# Designing a minibinder for a clostridial protein

The target is a copper amine oxidase-like N-terminal domain-containing protein from Clostridia. The site spans strands, loops and helices, and mixes hydrophobic side chains with arginines.

Target sequence: MGNKPKTLDAPPYLSDSGRTMLPFRFLGEALGAQVDWENSTRSVIYRLGGRTVTMRIGSPTATVDGRKVQLDSPPQLVNNRTMVPLRAISELLGARVEWDNNTRTASIYP

Starting binder, 71 residues: QNPMTYNMDEVYERFQRKLKDNPEARKYFRRFRRLYRKLERSGKLDEKEVDEALVLIFRLLYIESKLEKEQ

A model of the two together, with the target as the first chain:
Amino acid sequence: MGNKPKTLDAPPYLSDSGRTMLPFRFLGEALGAQVDWENSTRSVIYRLGGRTVTMRIGSPTATVDGRKVQLDSPPQLVNNRTMVPLRAISELLGARVEWDNNTRTASIYP
Amino acid sequence: QNPMTYNMDEVYERFQRKLKDNPEARKYFRRFRRLYRKLERSGKLDEKEVDEALVLIFRLLYIESKLEKEQ
């Protein structure tokens, strides 16, 4: 049982609110998070650095260690793949998404 | 963990080399080129443009990965 290398199993897209949506396992692995799926609630669970972020498909409400936060782009099921918002999830897990105009570089720091 | 980084000059040259003749990639690369040329002229992208650039980068990487698997 191996996770594939950091590859995209479904096409990324831009949500209606303009956010980058990625396959949930790809994003979790890229950030070094433990990734789980709870089928009974259709929920994604990320654990990183002592934080637990939980979100449910179609719900704008995520939790961070039990505290509710709002997502402007809820997780969605697209072609049987769960897609999650890059910036929101990264920030909730304590990672950073940075852009540097001088180096022309986008960076995602876990 | 090492950061994931996407330098716009490097990814543009990569996609031009690998995907310029790929019909599935054509509309995404055209849009990415538009953002890249704006970045060259103005020296900056705003947050919305960065999000658009990132989705285009990931979409083009997805297409690229499918070509490699079909070999």

All structures and outcomes here are computed, with no affinity measurements behind them. Each candidate is made from, and compared with, the best design so far, called the template.

## 1. Val55Ile/Leu61Ala

In binder helix 3, Val55 rests against target Pro12, Tyr13, Leu14 and Thr20, while Leu61 has no stable target contact. What does Val55Ile/Leu61Ala do?

The candidate is far inferior by the score and is dropped. It cannot be placed reliably on the target, so contacts offer no explanation. Isoleucine may fit poorly, or alanine may weaken the binder's fold.

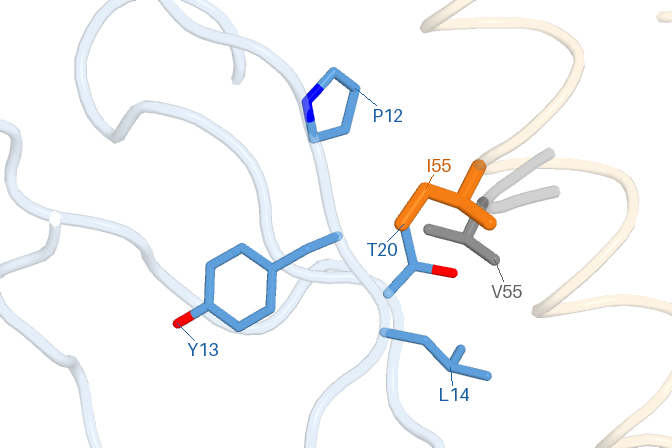
Val55Ile beside target Pro12, Tyr13, Leu14 and Thr20, with the old side chain gray, the new one orange and target residues blue. Here and below, any dashes link polar atoms that lie close in one sampled model; the text counts only contacts that most of the models share.

## 2. Val50Ile

Binder Val50, in helix 3, touches target Trp99. Does the extra carbon of Val50Ile matter?

The replacement is predicted to be harmless, and the template stays. Ile50 still meets Trp99, suggesting room for either branched side chain.

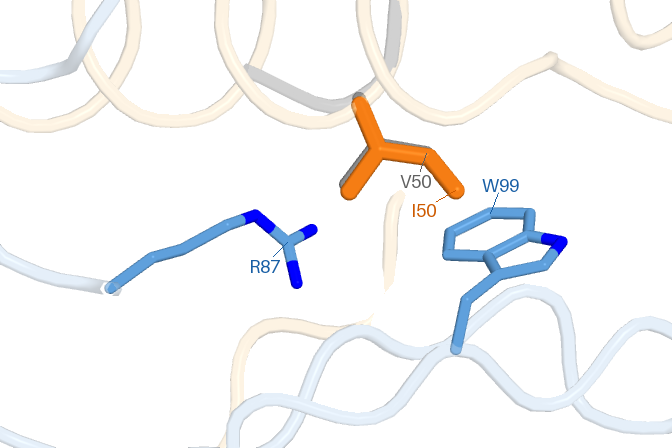
Val50Ile beside target Arg87 and Trp99.

## 3. Glu40Leu/Glu47Asp

Binder Glu40 in helix 2 grazes target Arg104, and Glu47 in helix 3 forms a salt bridge with target Arg87. How does Glu40Leu/Glu47Asp fare?

It is superior by the score and becomes the template. Leu40 lies against Arg104, while the shorter Asp47 has no steady partner in this model. Leucine may suit the arginine's hydrocarbon stem, but neither replacement is tested alone.

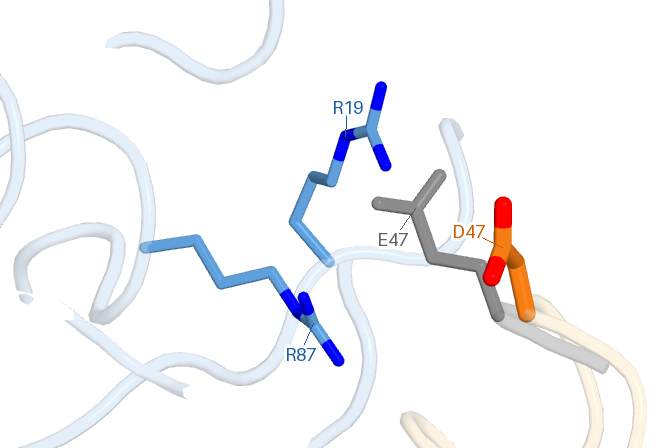
Glu47Asp near target Arg19 and Arg87.

## 4. Val55Phe

In this template, binder Val55 touches target Pro12, Tyr13 and Leu14. What happens when Val55Phe puts a ring there?

The candidate is far superior by the score and is carried forward. Phe55 keeps those contacts, reaches target Thr20 and hydrogen-bonds to it through its own backbone. Binder Asp47 also gains a salt bridge with target Arg87. A flat ring probably covers this largely nonpolar patch better than a small branched side chain.

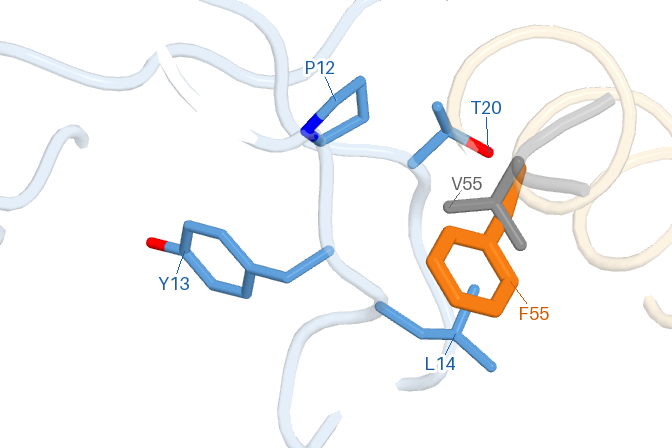
Val55Phe beside target Pro12, Tyr13, Leu14 and Thr20.

## 5. Met8Arg/Glu52Phe

Binder Met8 in helix 1 touches target Trp99 and shares a backbone hydrogen bond with target Arg104. Glu52 in helix 3 brushes target Leu14. What follows from Met8Arg/Glu52Phe?

The pair is predicted to be very harmful and is discarded. Phe52 meets Leu14 and Arg8 still touches Trp99, but its positive charge sits near Arg104. Binder Met4 and Asn7 lose their hydrogen bonds to the target, so repulsion may be unsettling the adjoining strand.

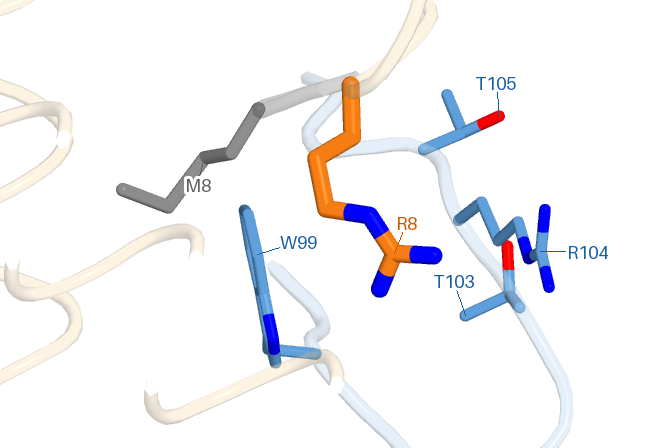
Met8Arg among target Trp99, Thr103, Arg104 and Thr105.

## 6. Leu45Phe/Leu54Lys

Binder loop residue Leu45 contacts target Trp99, and its backbone bonds to target Asn101. Leu54 in helix 3 lightly touches target Thr20, Leu86, Arg87, Val97 and Ala106. How does Leu45Phe/Leu54Lys compare?

By the score it is far inferior, so both leucines stay. Lys54 reaches Leu86, but Phe45 loses its hold on the target, and backbone hydrogen bonds from binder Asp51 and Phe55 to Thr20 disappear. A charge in mostly nonpolar surroundings, an ill-fitting ring, or both could be responsible.

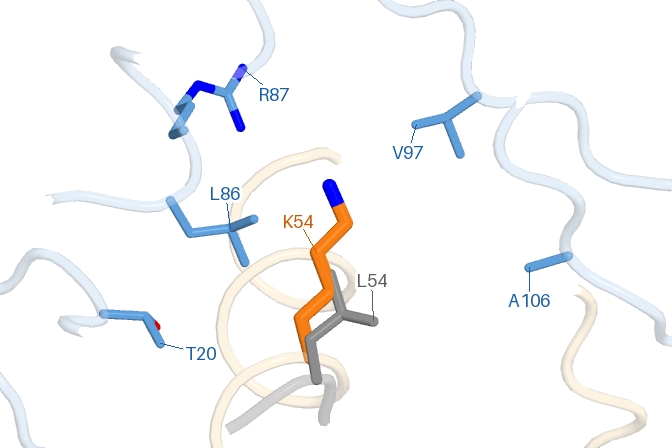
Leu54Lys among target Thr20, Leu86, Arg87, Val97 and Ala106.

## 7. Ser65Glu

Binder Ser65, late in helix 3, makes no lasting target contact. What does the longer, acidic side chain of Ser65Glu change?

The candidate is about level by the score and is not kept. Glu65 reaches target Thr7, but this peripheral contact seems to add little.

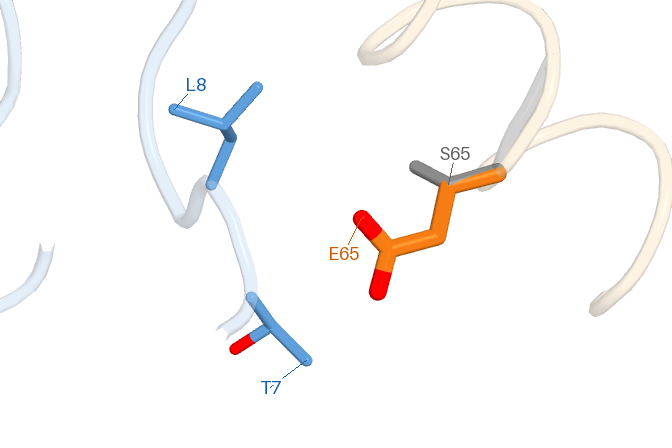
Ser65Glu near target Thr7 and Leu8.

## 8. Tyr6Phe

Tyr6, in the binder's strand, pairs backbone to backbone with target Ala106. What is the effect of removing its hydroxyl with Tyr6Phe?

The loss is predicted to be harmless, and the template is unchanged. Phe6 keeps the pairing, which does not involve the hydroxyl.

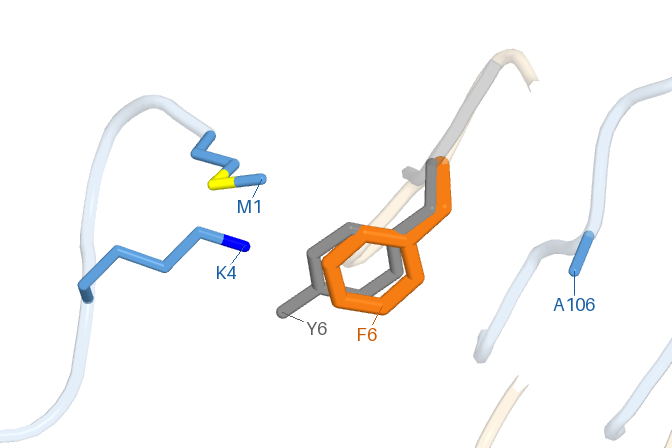
Tyr6Phe with target Met1, Lys4 and Ala106.

## 9. Pro3Ile/Arg31Glu

Pro3, in the binder's opening loop, leans on target Tyr109, and Arg31 in helix 2 skims target Leu14. Where does Pro3Ile/Arg31Glu land?

It roughly ties with the template and is set aside. Ile3 keeps the Tyr109 contact, while Glu31 has no steady partner. Either nonpolar residue appears adequate against the tyrosine.

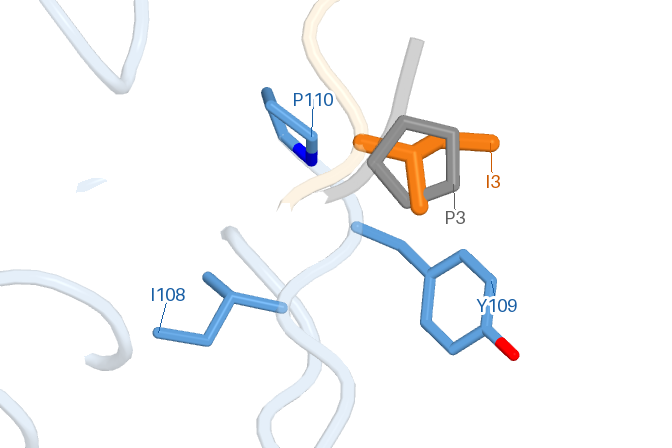
Pro3Ile beside target Ile108, Tyr109 and Pro110.

## 10. Asp51Glu

Binder Asp51 in helix 3 forms salt bridges with target Arg19 and Arg87 and hydrogen bonds with target Thr20. How does the longer acid of Asp51Glu behave?

Lengthening is predicted to be harmless, though it is not adopted. Glu51 holds Arg87 and Thr20, but its bridge to Arg19 is lost, as is binder Asp47's to Arg87. The network seems able to accommodate either acid.

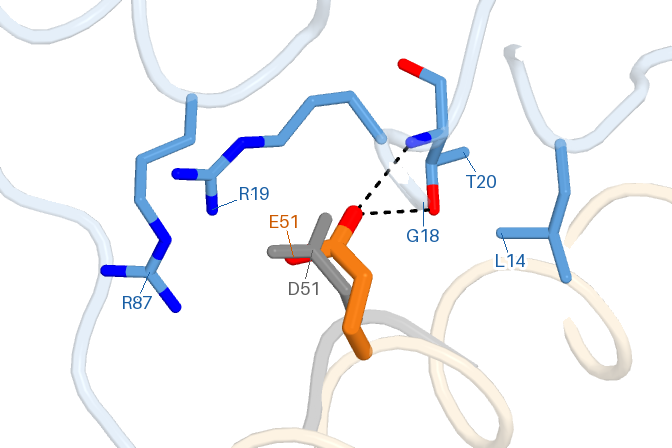
Asp51Glu among target Arg19, Thr20 and Arg87.

## 11. Thr5Ile/Leu67Ala

Binder strand residue Thr5 grazes target Thr105, Ala106 and Ser107, while Leu67 in helix 3 has no regular target contact. What comes of Thr5Ile/Leu67Ala?

The pair is predicted to be helpful and enters the template. Ile5 still only grazes those residues, and Ala67 stays out of contact. Elsewhere, binder Gln1, Lys48 and Glu52 gain contacts with target Gly32, Gly18 and Leu14, respectively. Isoleucine suits strands and alanine suits helices, but the local contacts do not explain the gain.

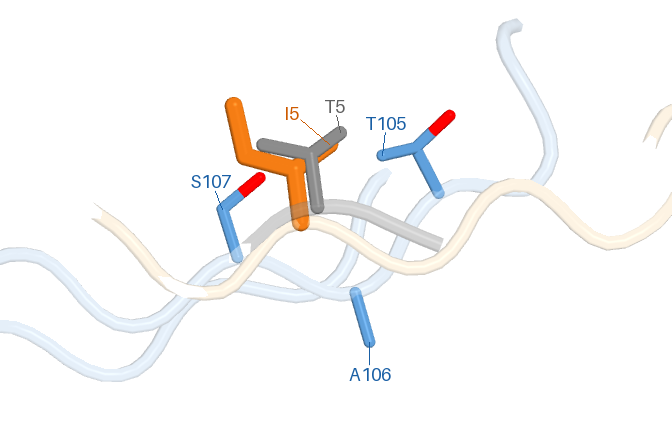
Thr5Ile alongside target Thr105, Ala106 and Ser107.

## 12. Arg31Tyr/Phe55Trp

Binder Arg31 just reaches target Leu14, and Phe55 covers target Pro12, Tyr13, Leu14 and Thr20. What does Arg31Tyr/Phe55Trp bring?

The score shows little difference, and the template stands. Tyr31 makes no stable contact. Trp55 covers the same patch and adds a hydrogen bond to the Pro12 backbone, while binder Glu52 loses Leu14. Phenylalanine may already supply most of what a ring can offer here.

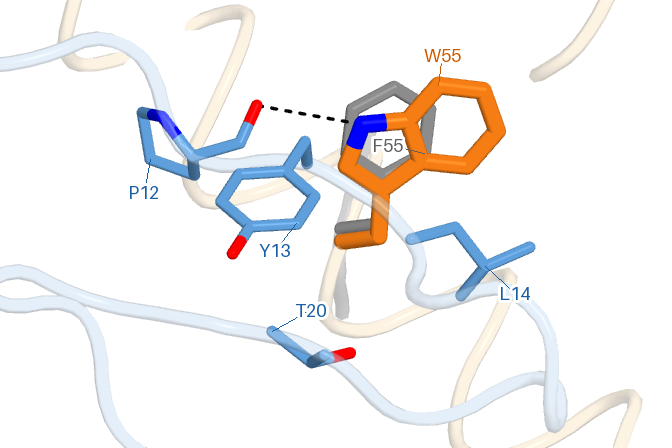
Phe55Trp beside target Pro12, Tyr13, Leu14 and Thr20.

## 13. Leu39Met/Glu52Lys

Binder Leu39 in helix 2 sits against target Trp99 and Arg104, and Glu52 touches target Leu14. How does Leu39Met/Glu52Lys, with its charge reversal, perform?

These replacements are predicted to be harmless but are not retained. Met39 keeps both partners and adds target Asn101, while Lys52 only brushes Leu14. Methionine probably fills leucine's hydrophobic role, and the acid at 52 seems dispensable.

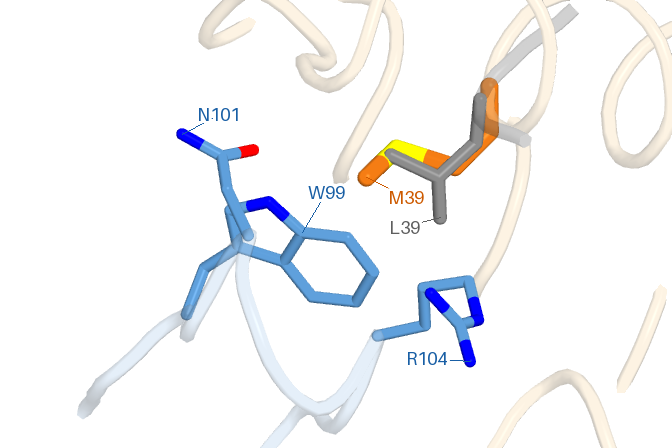
Leu39Met beside target Trp99, Asn101 and Arg104.

## 14. Phe55Val/Tyr62Phe

Binder Phe55 spans target Pro12 to Leu14 and Thr20. Further along helix 3, Tyr62 contacts target Leu8, Ala10, Pro11 and Pro12. What results from Phe55Val/Tyr62Phe?

The candidate is inferior by the score and is rejected. Val55 loses Pro12 and the hydrogen bond to Thr20, while Phe62 trades Pro12 for target Asp9. Given candidate 4, losing the ring at 55 is the likelier cause, although Tyr62Phe is not tested separately.

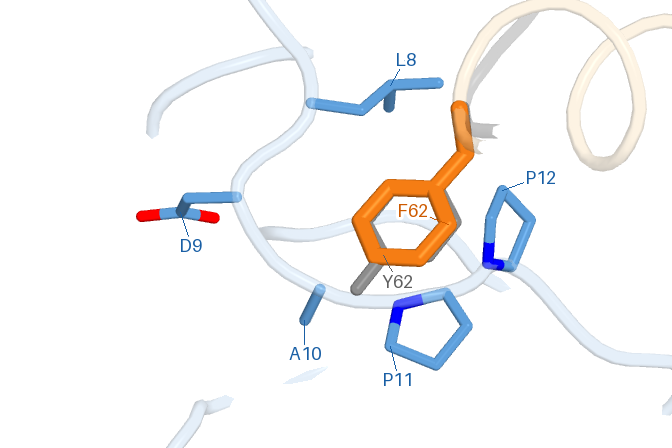
Tyr62Phe along target Leu8, Asp9, Ala10, Pro11 and Pro12.

## 15. Asn7Ser

Asn7, in the binder's strand, hydrogen-bonds to target Thr105 and the backbone of target Thr103. Does shortening it with Asn7Ser matter?

The replacement is predicted to be harmless, and the template keeps asparagine. Ser7 loses those bonds and only skims target Arg104 and Thr105. Such bonds may be worth little when water can take their place.

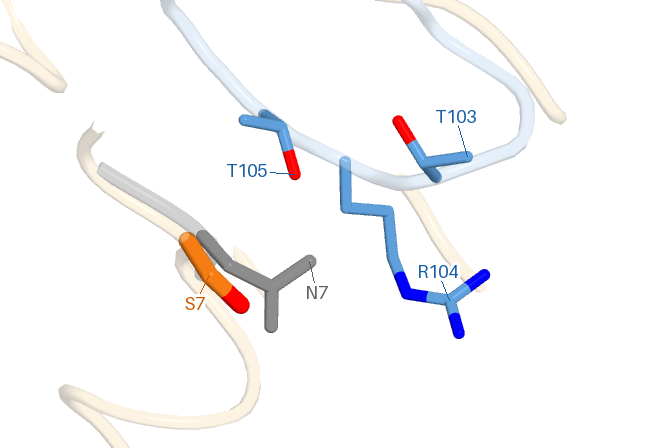
Asn7Ser near target Thr103, Arg104 and Thr105.

## 16. Leu39Asp/Lys44Gly

Binder Leu39 contacts target Trp99 and Arg104, while loop residue Lys44 lightly touches target Asn101. What happens with Leu39Asp/Lys44Gly?

This candidate is far inferior by the score and is dropped. No dependable bound arrangement emerges, so any reason is tentative. Unlike leucine or methionine, aspartate would put a charge against Trp99, and glycine could also loosen the loop.

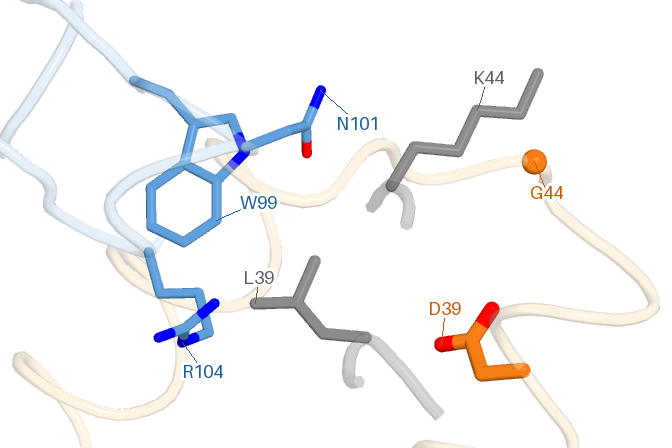
Leu39Asp/Lys44Gly laid onto the template's pose, near target Trp99, Asn101 and Arg104.

## 17. Asp47Asn/Asp51Ala

Binder Asp47 and Asp51 both form salt bridges with target Arg19 and Arg87 in this template, and Asp51 also bonds to target Thr20. What does neutralizing them with Asp47Asn/Asp51Ala do?

The change is predicted to be very harmful and is not kept. Asn47 has no steady contact, Ala51 merely grazes Thr20, and binder Lys48 loses target Ser17 and Gly18. The arginines probably need an acidic partner, though each replacement's share is unknown.

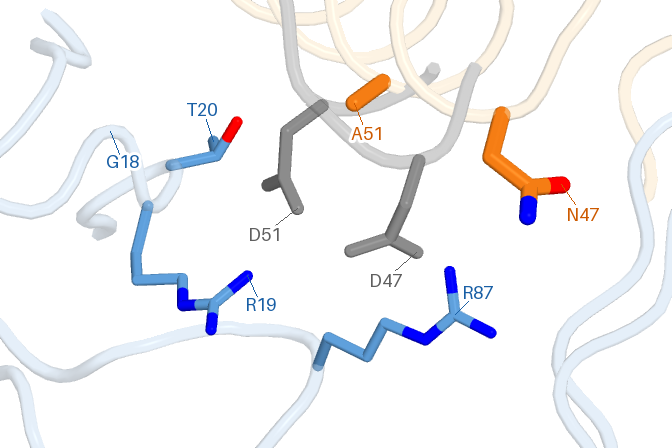
Asp47Asn/Asp51Ala near target Gly18, Arg19, Thr20 and Arg87.

## What this target wants

The best design is candidate 11, which carries Thr5Ile/Glu40Leu/Glu47Asp/Val55Phe/Leu67Ala. It is far superior to the start by the score, and its interface is predicted with confidence.

Final sequence: QNPMIYNMDEVYERFQRKLKDNPEARKYFRRFRRLYRKLLRSGKLDDKEVDEALFLIFRLLYIESKAEKEQ

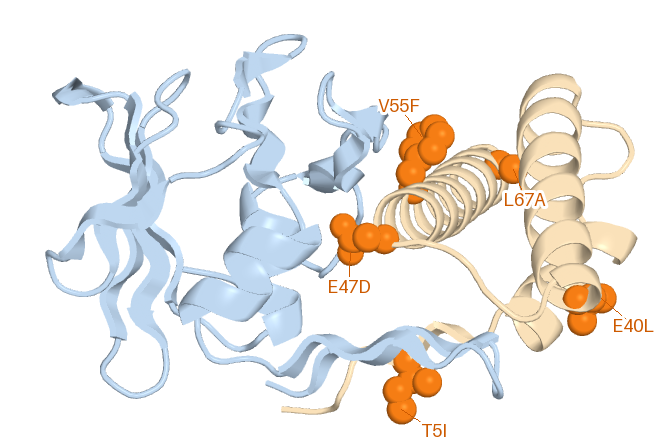
The final complex, with the target pale blue, the binder pale orange and side chains that differ from the start as orange spheres.

The predictions most clearly favor an aromatic ring at binder position 55, over target Pro12, Tyr13, Leu14 and Thr20. Phenylalanine gives a large predicted gain, and tryptophan appears comparable. On the same helix, binder Phe58, Arg59 and Tyr62 extend the contact around target Pro12. Acids at binder positions 47 and 51 are favored opposite target Arg19 and Arg87, with either aspartate or glutamate serving at 51.

Around target Trp99 and Arg104, the models favor nonpolar side chains at binder positions 8, 39, 40, 45 and 50. The binder's strand pairs with target Ile108 and Ala106 through the backbone at positions 4 and 6, and tolerates several side-chain changes.

The predictions argue against shrinking position 55, neutralizing 47 and 51 together, or placing charges at 8, 39 or 54, although the evidence against those charges comes only from paired replacements. An added peripheral contact or hydrogen bond does not by itself promise stronger predicted binding.